# Shaping a minibinder for a phage tail protein

The target is a phage tail protein from Enterobacterales.

Target sequence: MKFRLKSCCYMLASGLTLVAVSPGAMATCSADSPYIGSVCFTAAAYCPMGYLAAEGQTIQINSYQALYSLLGTRYGGDGRATFQLPDLRGRSPIGQGQGPGLTDAPMGSTRGNEKVTLTVAQMPLHSHLATLSPTPGTTVVVNATENAGVSAAPSAANNQLAAASTPAARIYAPAGGTQVPLGGVSGGGSGGTITVQPNGSSQPFDTIPPQIALKACIASLGIYPTRD

Starting binder: GKEDLLEMFEKILRILRALIKEFSDKELKREALTYYLIMVNLLDMMKESKDPERIKALKRLFKEQMKEFLKVYFKDNGKEFDFDVDEFFDQ

The predicted pose of the binder on its target:
Amino acid sequence: MKFRLKSCCYMLASGLTLVAVSPGAMATCSADSPYIGSVCFTAAAYCPMGYLAAEGQTIQINSYQALYSLLGTRYGGDGRATFQLPDLRGRSPIGQGQGPGLTDAPMGSTRGNEKVTLTVAQMPLHSHLATLSPTPGTTVVVNATENAGVSAAPSAANNQLAAASTPAARIYAPAGGTQVPLGGVSGGGSGGTITVQPNGSSQPFDTIPPQIALKACIASLGIYPTRD
Amino acid sequence: GKEDLLEMFEKILRILRALIKEFSDKELKREALTYYLIMVNLLDMMKESKDPERIKALKRLFKEQMKEFLKVYFKDNGKEFDFDVDEFFDQ
Repeated sequence: MKFRLKSCCYMLASGLTLVAVSPGAMATCSADSPYIGSVCFTAAAYCPMGYLAAEGQTIQINSYQALYSLLGTRYGGDGRATFQLPDLRGRSPIGQGQGPGLTDAPMGSTRGNEKVTLTVAQMPLHSHLATLSPTPGTTVVVNATENAGVSAAPSAANNQLAAASTPAARIYAPAGGTQVPLGGVSGGGSGGTITVQPNGSSQPFDTIPPQIALKACIASLGIYPTRD
Repeated sequence: GKEDLLEMFEKILRILRALIKEFSDKELKREALTYYLIMVNLLDMMKESKDPERIKALKRLFKEQMKEFLKVYFKDNGKEFDFDVDEFFDQ
């Protein structure tokens, strides 16, 4: 009877031992002695016992001396009576420091914008079609002088159409009749304006990817982390 | 001066580190180690600060941690804590 009871107790103890499998380490809030200053996320509406919501609040150094000795005033506060927690609301945490080819991210710094308004310098190279609307009635004026001509050939000194030196050269007539264009005349380009209307309204747009909000918590109680 | 203050705190920390080795109770030893580690970080914060008011606050916190350490140490040795840390630092 006593021997049989001991055998049953060993079988029950062995069964309990087989069930005691340790859970894996996760990025969730541990119930069991977290390192003070650890950050975790929960889908619950509140942080568990021993954690504070990481919402940038000002807290008293005297109430959280261990946490203060780890955070200092990196997230704000006067460092005499108060300090601040990190504010993870609407922010993704990143590794501090400077990785190769990256911008430095000092501990406690914040960066990024939810909205952007483009400047001219930020626009891609582009062009617009432009159409000239010519001014009607632009004309070329070809003048002649009433002075008698002195040369049969044109030259730099004799370059103006003039009165014929003989009455037989009847090269002027009243306006009218069928017109034939005179060769060698050029110029009289269209005047006008090219108006390029402004485009765009400088409206800000969102830079936020799809995201889901969880409760961010920081351990205020637990194991004090050792340093080297 | 500041340098003299920091040297005194470093001497205190060396003494407290030696006292940790004398603990017989594992739970009290762990608690004392926590107070010691907090004091180490507070001293580093004092070394980095140039603000006299912040250094004053850090000194106060250091004294408070030392009080908690000594309470735990004398509990392990079976004696009640009856040491005025504030008077010690005011000398």

All structures and binding outcomes here are computed predictions, not measurements.

## The binder's second helix

Would the p.Ile38Val + p.Val40Phe + p.Ala57Gly variant bind more weakly than the starting design, or more strongly? Far more weakly, the prediction says, with no reliable pose. Binder Ile38 originally rests against target Ala66 and Tyr224, and binder Ala57 against target Arg80, while position 40 has no steady partner. Valine and glycine both remove packing surface, and glycine may also loosen the third helix.

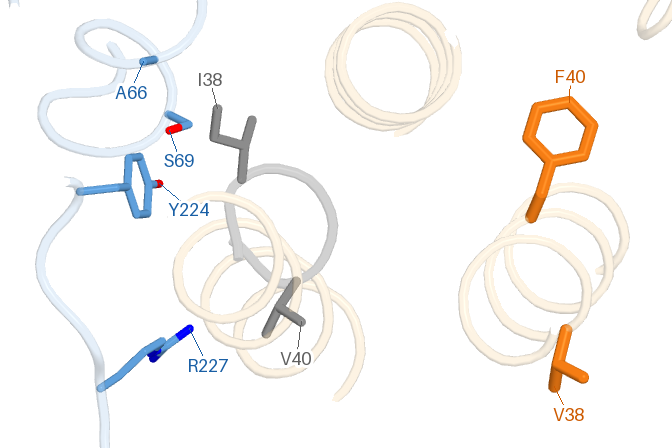
p.Ile38Val + p.Val40Phe overlaid on the earlier pose near target Ala66 and Tyr224, with old side chains gray, new ones orange and target residues blue. These views use one predicted model apiece and draw its polar contacts as dashes; some don't hold up in repeat predictions, and the text doesn't count them.

Does p.Leu37Ile + p.Leu42Gly + p.Glu64Arg raise, lower or preserve binding? It lowers predicted binding sharply, leaving the binder's placement uncertain. In the starting design, binder Leu37 covers target Tyr224 and Thr226, binder Leu42 meets target Ser69, and binder Glu64 hydrogen-bonds to target Gln65. Altered branching, a lost side chain and a reversed charge could each disturb these contacts.

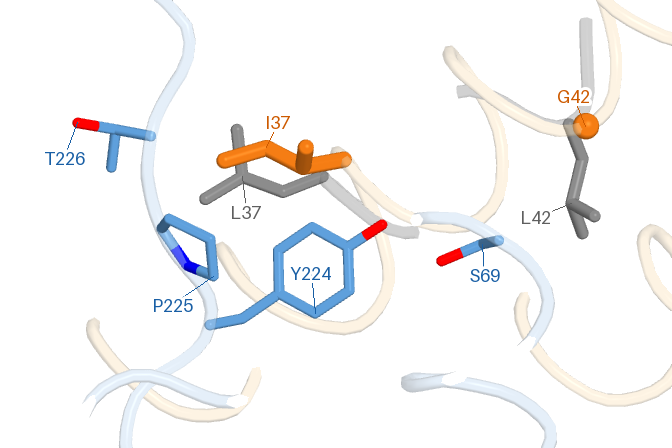
p.Leu37Ile + p.Leu42Gly beside target Ser69, Tyr224 and Thr226.

## The binder's loop and flanking helices

Does p.Asp51Glu + p.Arg54Tyr leave binding unchanged? No, predicted binding goes down. In the binder's loop, Glu51 keeps the salt bridge to target Arg80. Binder Tyr54 still touches target Gly79, but trades arginine's hydrogen bond to the target Asp78 backbone for one to target Tyr68. A rigid ring may suit this spot less well.

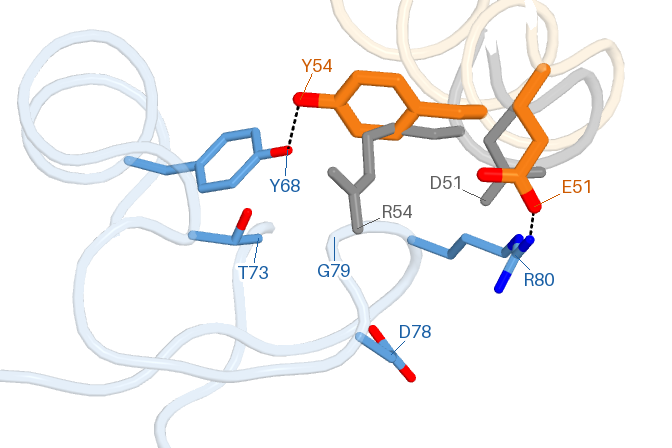
p.Asp51Glu + p.Arg54Tyr near target Tyr68, Asp78, Gly79 and Arg80.

Would p.Ile38Leu + p.Glu64Arg weaken or strengthen binding? It is predicted to weaken it greatly, and no dependable complex emerges. Leucine keeps isoleucine's size but may fit differently against target Ala66 and Tyr224. Arginine's side chain cannot accept a hydrogen bond from target Gln65 as glutamate's can.

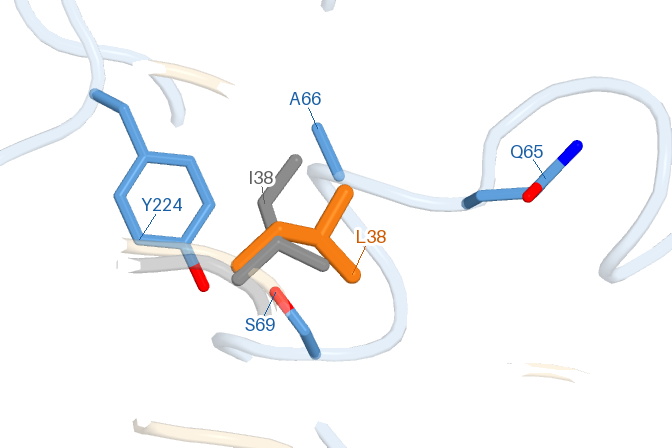
p.Ile38Leu beside target Gln65, Ala66 and Tyr224.

Consider p.Met8Leu + p.Arg54Val + p.Ala57Asn. Does it raise, lower or preserve binding? It raises predicted binding, and all three mutations enter the current lead. Binder Val54 gives up the backbone bond to target Asp78 but stays against target Gly79. Binder Asn57 keeps alanine's contact with target Arg80 and adds a hydrogen bond to its backbone. That bond plausibly helps, though its effect is not isolated. Binder position 8 has no steady target contact before or after.

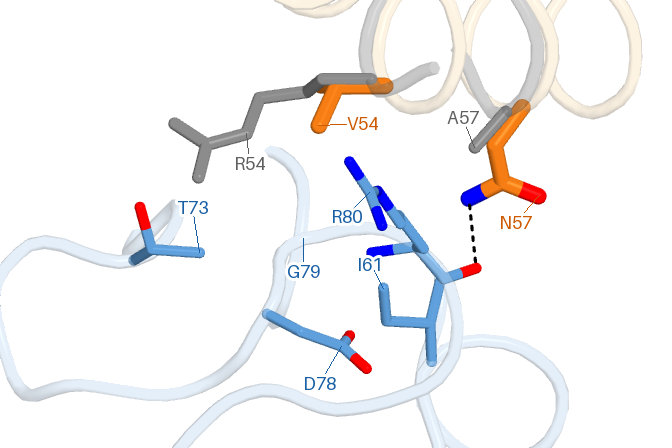
p.Arg54Val + p.Ala57Asn near target Asp78, Gly79 and Arg80.

Is binding unchanged by p.Glu53Ile + p.Asn57Asp + p.Leu61Ala? No, modelled binding falls far below the current lead's, with no trustworthy pose. Binder Glu53 and Asn57 normally lean on target Arg80, and binder Leu61 on target Ile61, Gln65 and Tyr68. Alanine probably leaves a hollow, while aspartate lacks asparagine's hydrogen-bond donor.

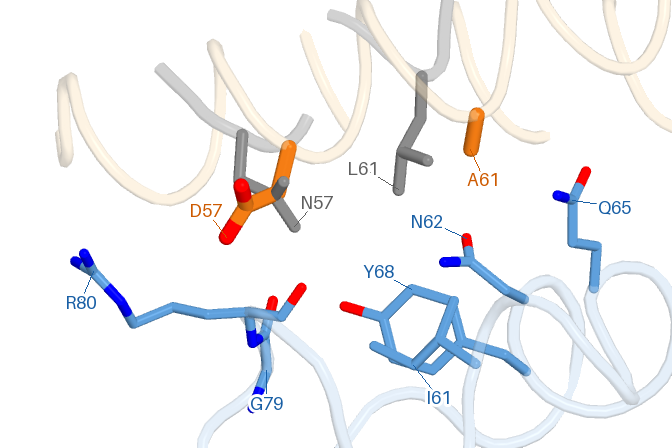
p.Asn57Asp + p.Leu61Ala near target Ile61, Gln65, Tyr68 and Arg80.

Would p.Asn41Tyr + p.Glu64Pro make a weaker binder or a stronger one? A much weaker one is expected, and its placement is unresolved. Binder Asn41 sits against target Ser69 and hydrogen-bonds to target Tyr224 and Arg227, where a ring may be too bulky. Proline removes the side chain that bonds to target Gln65 and may kink the binder's third helix.

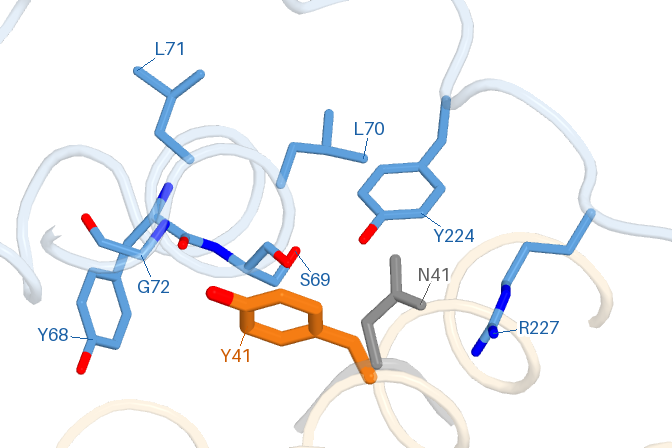
p.Asn41Tyr overlaid on the earlier pose near target Ser69, Tyr224 and Arg227.

Does binding rise, fall or hold with p.Asp51His + p.Glu53Pro? It falls steeply in the prediction, which finds no settled pose. Both original residues engage target Arg80, binder Asp51 through a salt bridge and binder Glu53 through packing. Removing both acids probably costs attraction to that positive side chain.

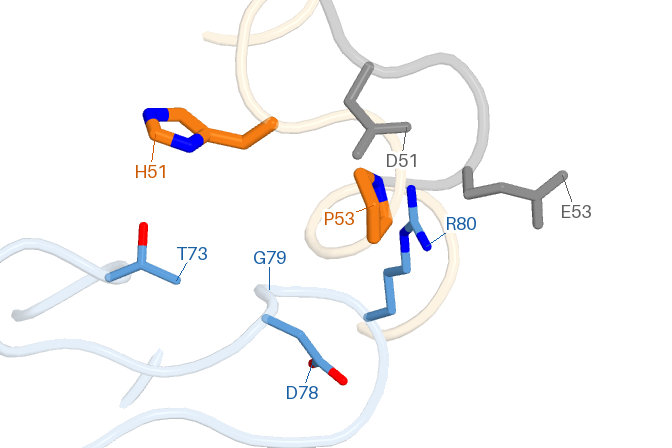
p.Asp51His + p.Glu53Pro overlaid on the earlier pose near target Gly79 and Arg80.

## Around target Tyr68 and Ser69

Does p.Leu42Val + p.Asp44Gly + p.Met45Ile leave binding as it is? No, computed binding drops a long way. The shorter binder Val42 only grazes target Ser69, and glycine abolishes the salt bridge to target Arg227. Binder Ile45 retains methionine's contacts with target Tyr68 and Ser69, but binder Leu61 loses target Ile61, suggesting that the disturbance spreads.

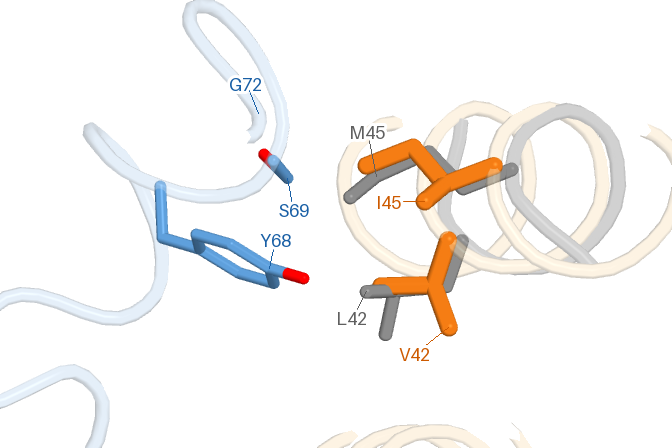
p.Leu42Val + p.Met45Ile beside target Tyr68, Ser69 and Gly72.

Would p.Leu42Val + p.Asn57His + p.Leu58Val loosen or tighten binding? The prediction is far looser binding, without a credible pose. Binder Leu42 and Leu58 reach target Ser69 and Tyr68 respectively, and valines may fall short. Histidine may also miss asparagine's bond to the target Arg80 backbone.

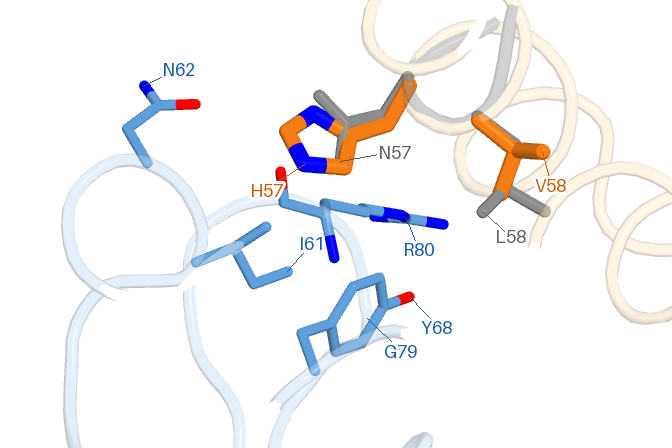
p.Asn57His + p.Leu58Val overlaid on the earlier pose near target Tyr68 and Arg80.

Take p.Asn41Trp + p.Met45His. Does it raise, lower or preserve binding? It lowers expected binding severely, and the binder cannot be placed reliably. Tryptophan may crowd the polar site by target Tyr224 and Arg227, while histidine may lie against target Tyr68 and Ser69 less snugly than flexible methionine.

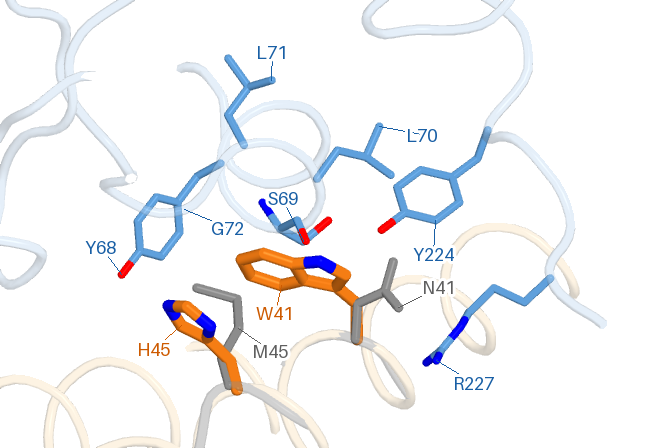
p.Asn41Trp + p.Met45His overlaid on the earlier pose near target Tyr68, Ser69 and Tyr224.

## The target's Tyr224 and Arg80 loops

Does p.Leu37Tyr + p.Ile38Met leave binding unchanged? No, predicted binding goes up, and both mutations join the current lead. Binder Tyr37 keeps leucine's contacts with target Tyr224 and Thr226, while binder Met38 keeps target Ala66 and Tyr224 and also reaches target Gln65. A broader ring and a longer, pliable chain may fill this patch better. Elsewhere, binder Asn57 gains a hydrogen bond to the target Gly79 backbone.

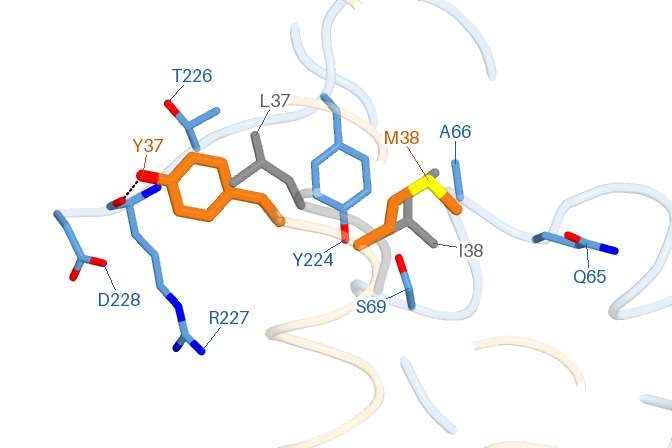
p.Leu37Tyr + p.Ile38Met beside target Gln65, Ala66, Tyr224 and Thr226.

Would the p.Val40Trp + p.Asn57Tyr variant bind less tightly than the current lead, or more? Far less tightly, as modelled. Binder position 40 only skims target Arg227 either way. Binder Tyr57 touches target Ile61 and Arg80 and hydrogen-bonds to target Asn62, but the backbone bonds to target Gly79 and Arg80 vanish. Binder Arg60 also loses its bond to target Asn62, while binder Val54 gains contact with target Arg80. The new contacts apparently cannot repay the losses.

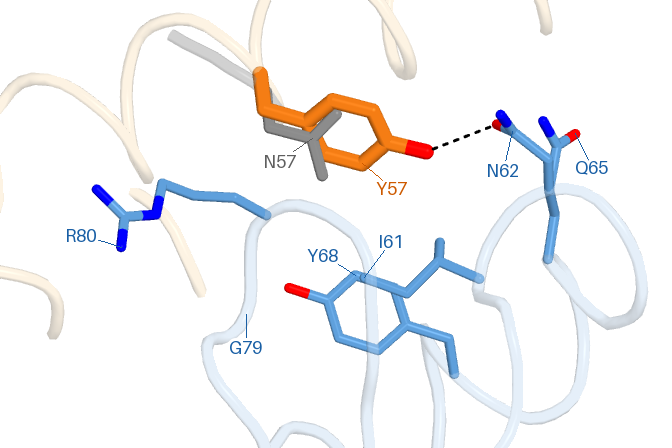
p.Asn57Tyr near target Ile61, Asn62, Gly79 and Arg80.

Does p.Asn41Leu + p.Asp44Ser increase, reduce or maintain binding? It greatly reduces computed binding. Binder Leu41 nestles against target Ser69, Leu70 and Tyr224 but cannot make asparagine's hydrogen bonds to target Tyr224 and Arg227. Serine loses the salt bridge to that same arginine, and binder Asn57 loses its bond to target Gly79. Nonpolar packing seems a poor substitute for these polar partners.

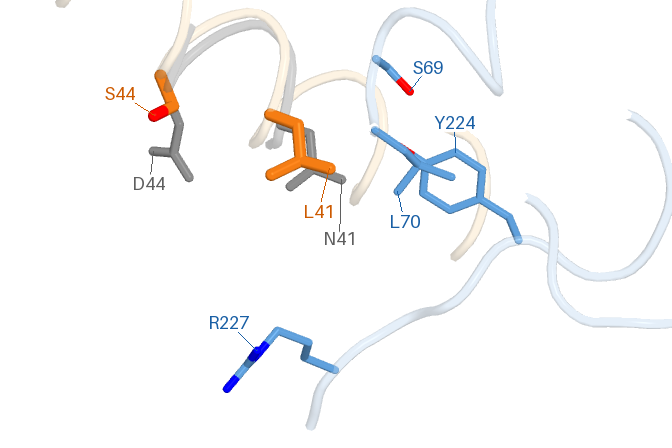
p.Asn41Leu + p.Asp44Ser beside target Ser69, Leu70, Tyr224 and Arg227.

Does binding stay the same with p.Met38His + p.Val54Tyr? No, it is predicted to fall sharply, with no convincing pose. Histidine may not follow methionine's path across target Gln65, Ala66 and Tyr224. Tyrosine replaces a compact contact with target Gly79, and again appears at binder position 54 in a losing variant.

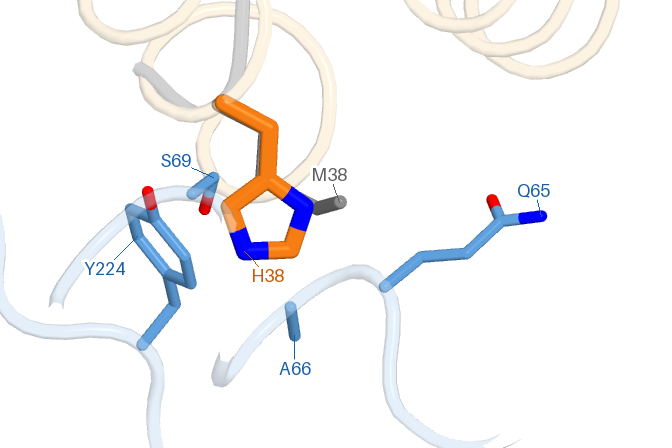
p.Met38His overlaid on the earlier pose near target Gln65, Ala66 and Tyr224.

## Beside the ring of target Tyr68

Would p.Ile20Leu + p.Leu42Phe make binding weaker or stronger? Stronger, by prediction, so the current lead takes both mutations. Binder Phe42 keeps leucine's contact with target Ser69 and adds target Tyr68, although binder Asn57 loses its bond to target Gly79. Aromatic packing is a plausible explanation. Binder position 20 has no steady target contact in either form, but could contribute through the fold.

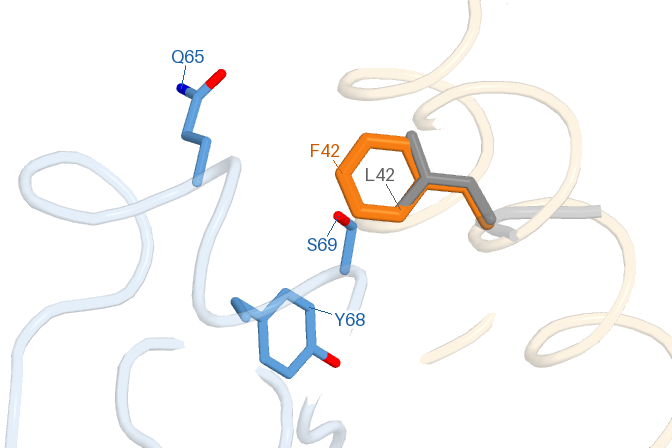
p.Leu42Phe beside target Gln65, Tyr68 and Ser69.

Consider p.Asp4Ala + p.Arg17Lys + p.Leu58Arg. Does it raise, lower or preserve binding? It lowers predicted binding. Binder Lys17 keeps arginine's charge yet loses the salt bridge to target Asp228. Binder Arg58 exchanges leucine's packing against target Tyr68 for a hydrogen bond. Either change could be costly, while contacts say nothing about binder position 4.

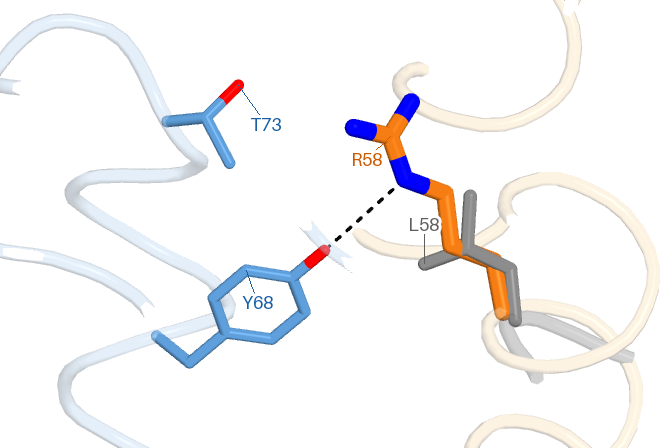
p.Leu58Arg near target Tyr68 and Thr73.

## The whole interface

Which design comes out best? The one carrying p.Met8Leu + p.Ile20Leu + p.Leu37Tyr + p.Ile38Met + p.Leu42Phe + p.Arg54Val + p.Ala57Asn, predicted to bind far better than the start, with a confidently modelled interface.

Its sequence: GKEDLLELFEKILRILRALLKEFSDKELKREALTYYYMMVNFLDMMKESKDPEVIKNLKRLFKEQMKEFLKVYFKDNGKEFDFDVDEFFDQ

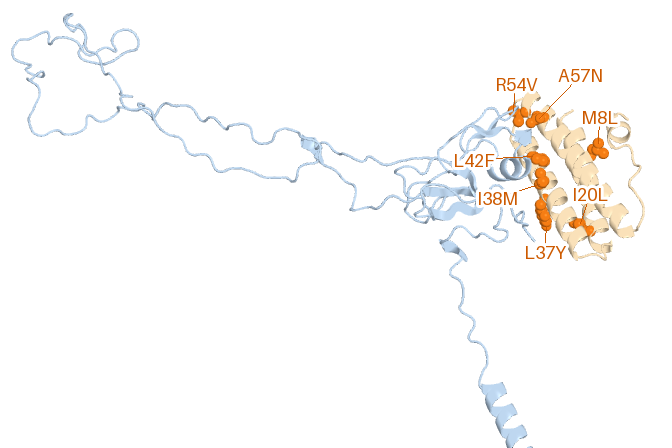
The final complex, with the target pale blue, the binder pale orange and side chains that differ from the start as orange spheres.

What does this target want from a binder? Since mutations come in groups, each preference is an inference. The predictions favor generous packing: binder Tyr37 and flexible Met38 against target Tyr224, and hydrophobic binder Phe42, Met45, Leu58 and Leu61 around target Tyr68.

They also favor compact polar side chains, with binder Asn41 bonding to target Tyr224 and binder Asn57 to the target Arg80 backbone. Opposite charges pair binder Asp44, Asp51 and Arg17 with target Arg227, Arg80 and Asp228 respectively. Binder Arg60 hydrogen-bonds to target Asn62, and binder Glu64 and Gln65 to target Gln65.

On the binder, the predictions disfavor rings at 41, 54 and 57, smaller side chains at 42, 58 and 61, loss of the acids at 44, 51 and 64, and glycine or proline in the contacting helices.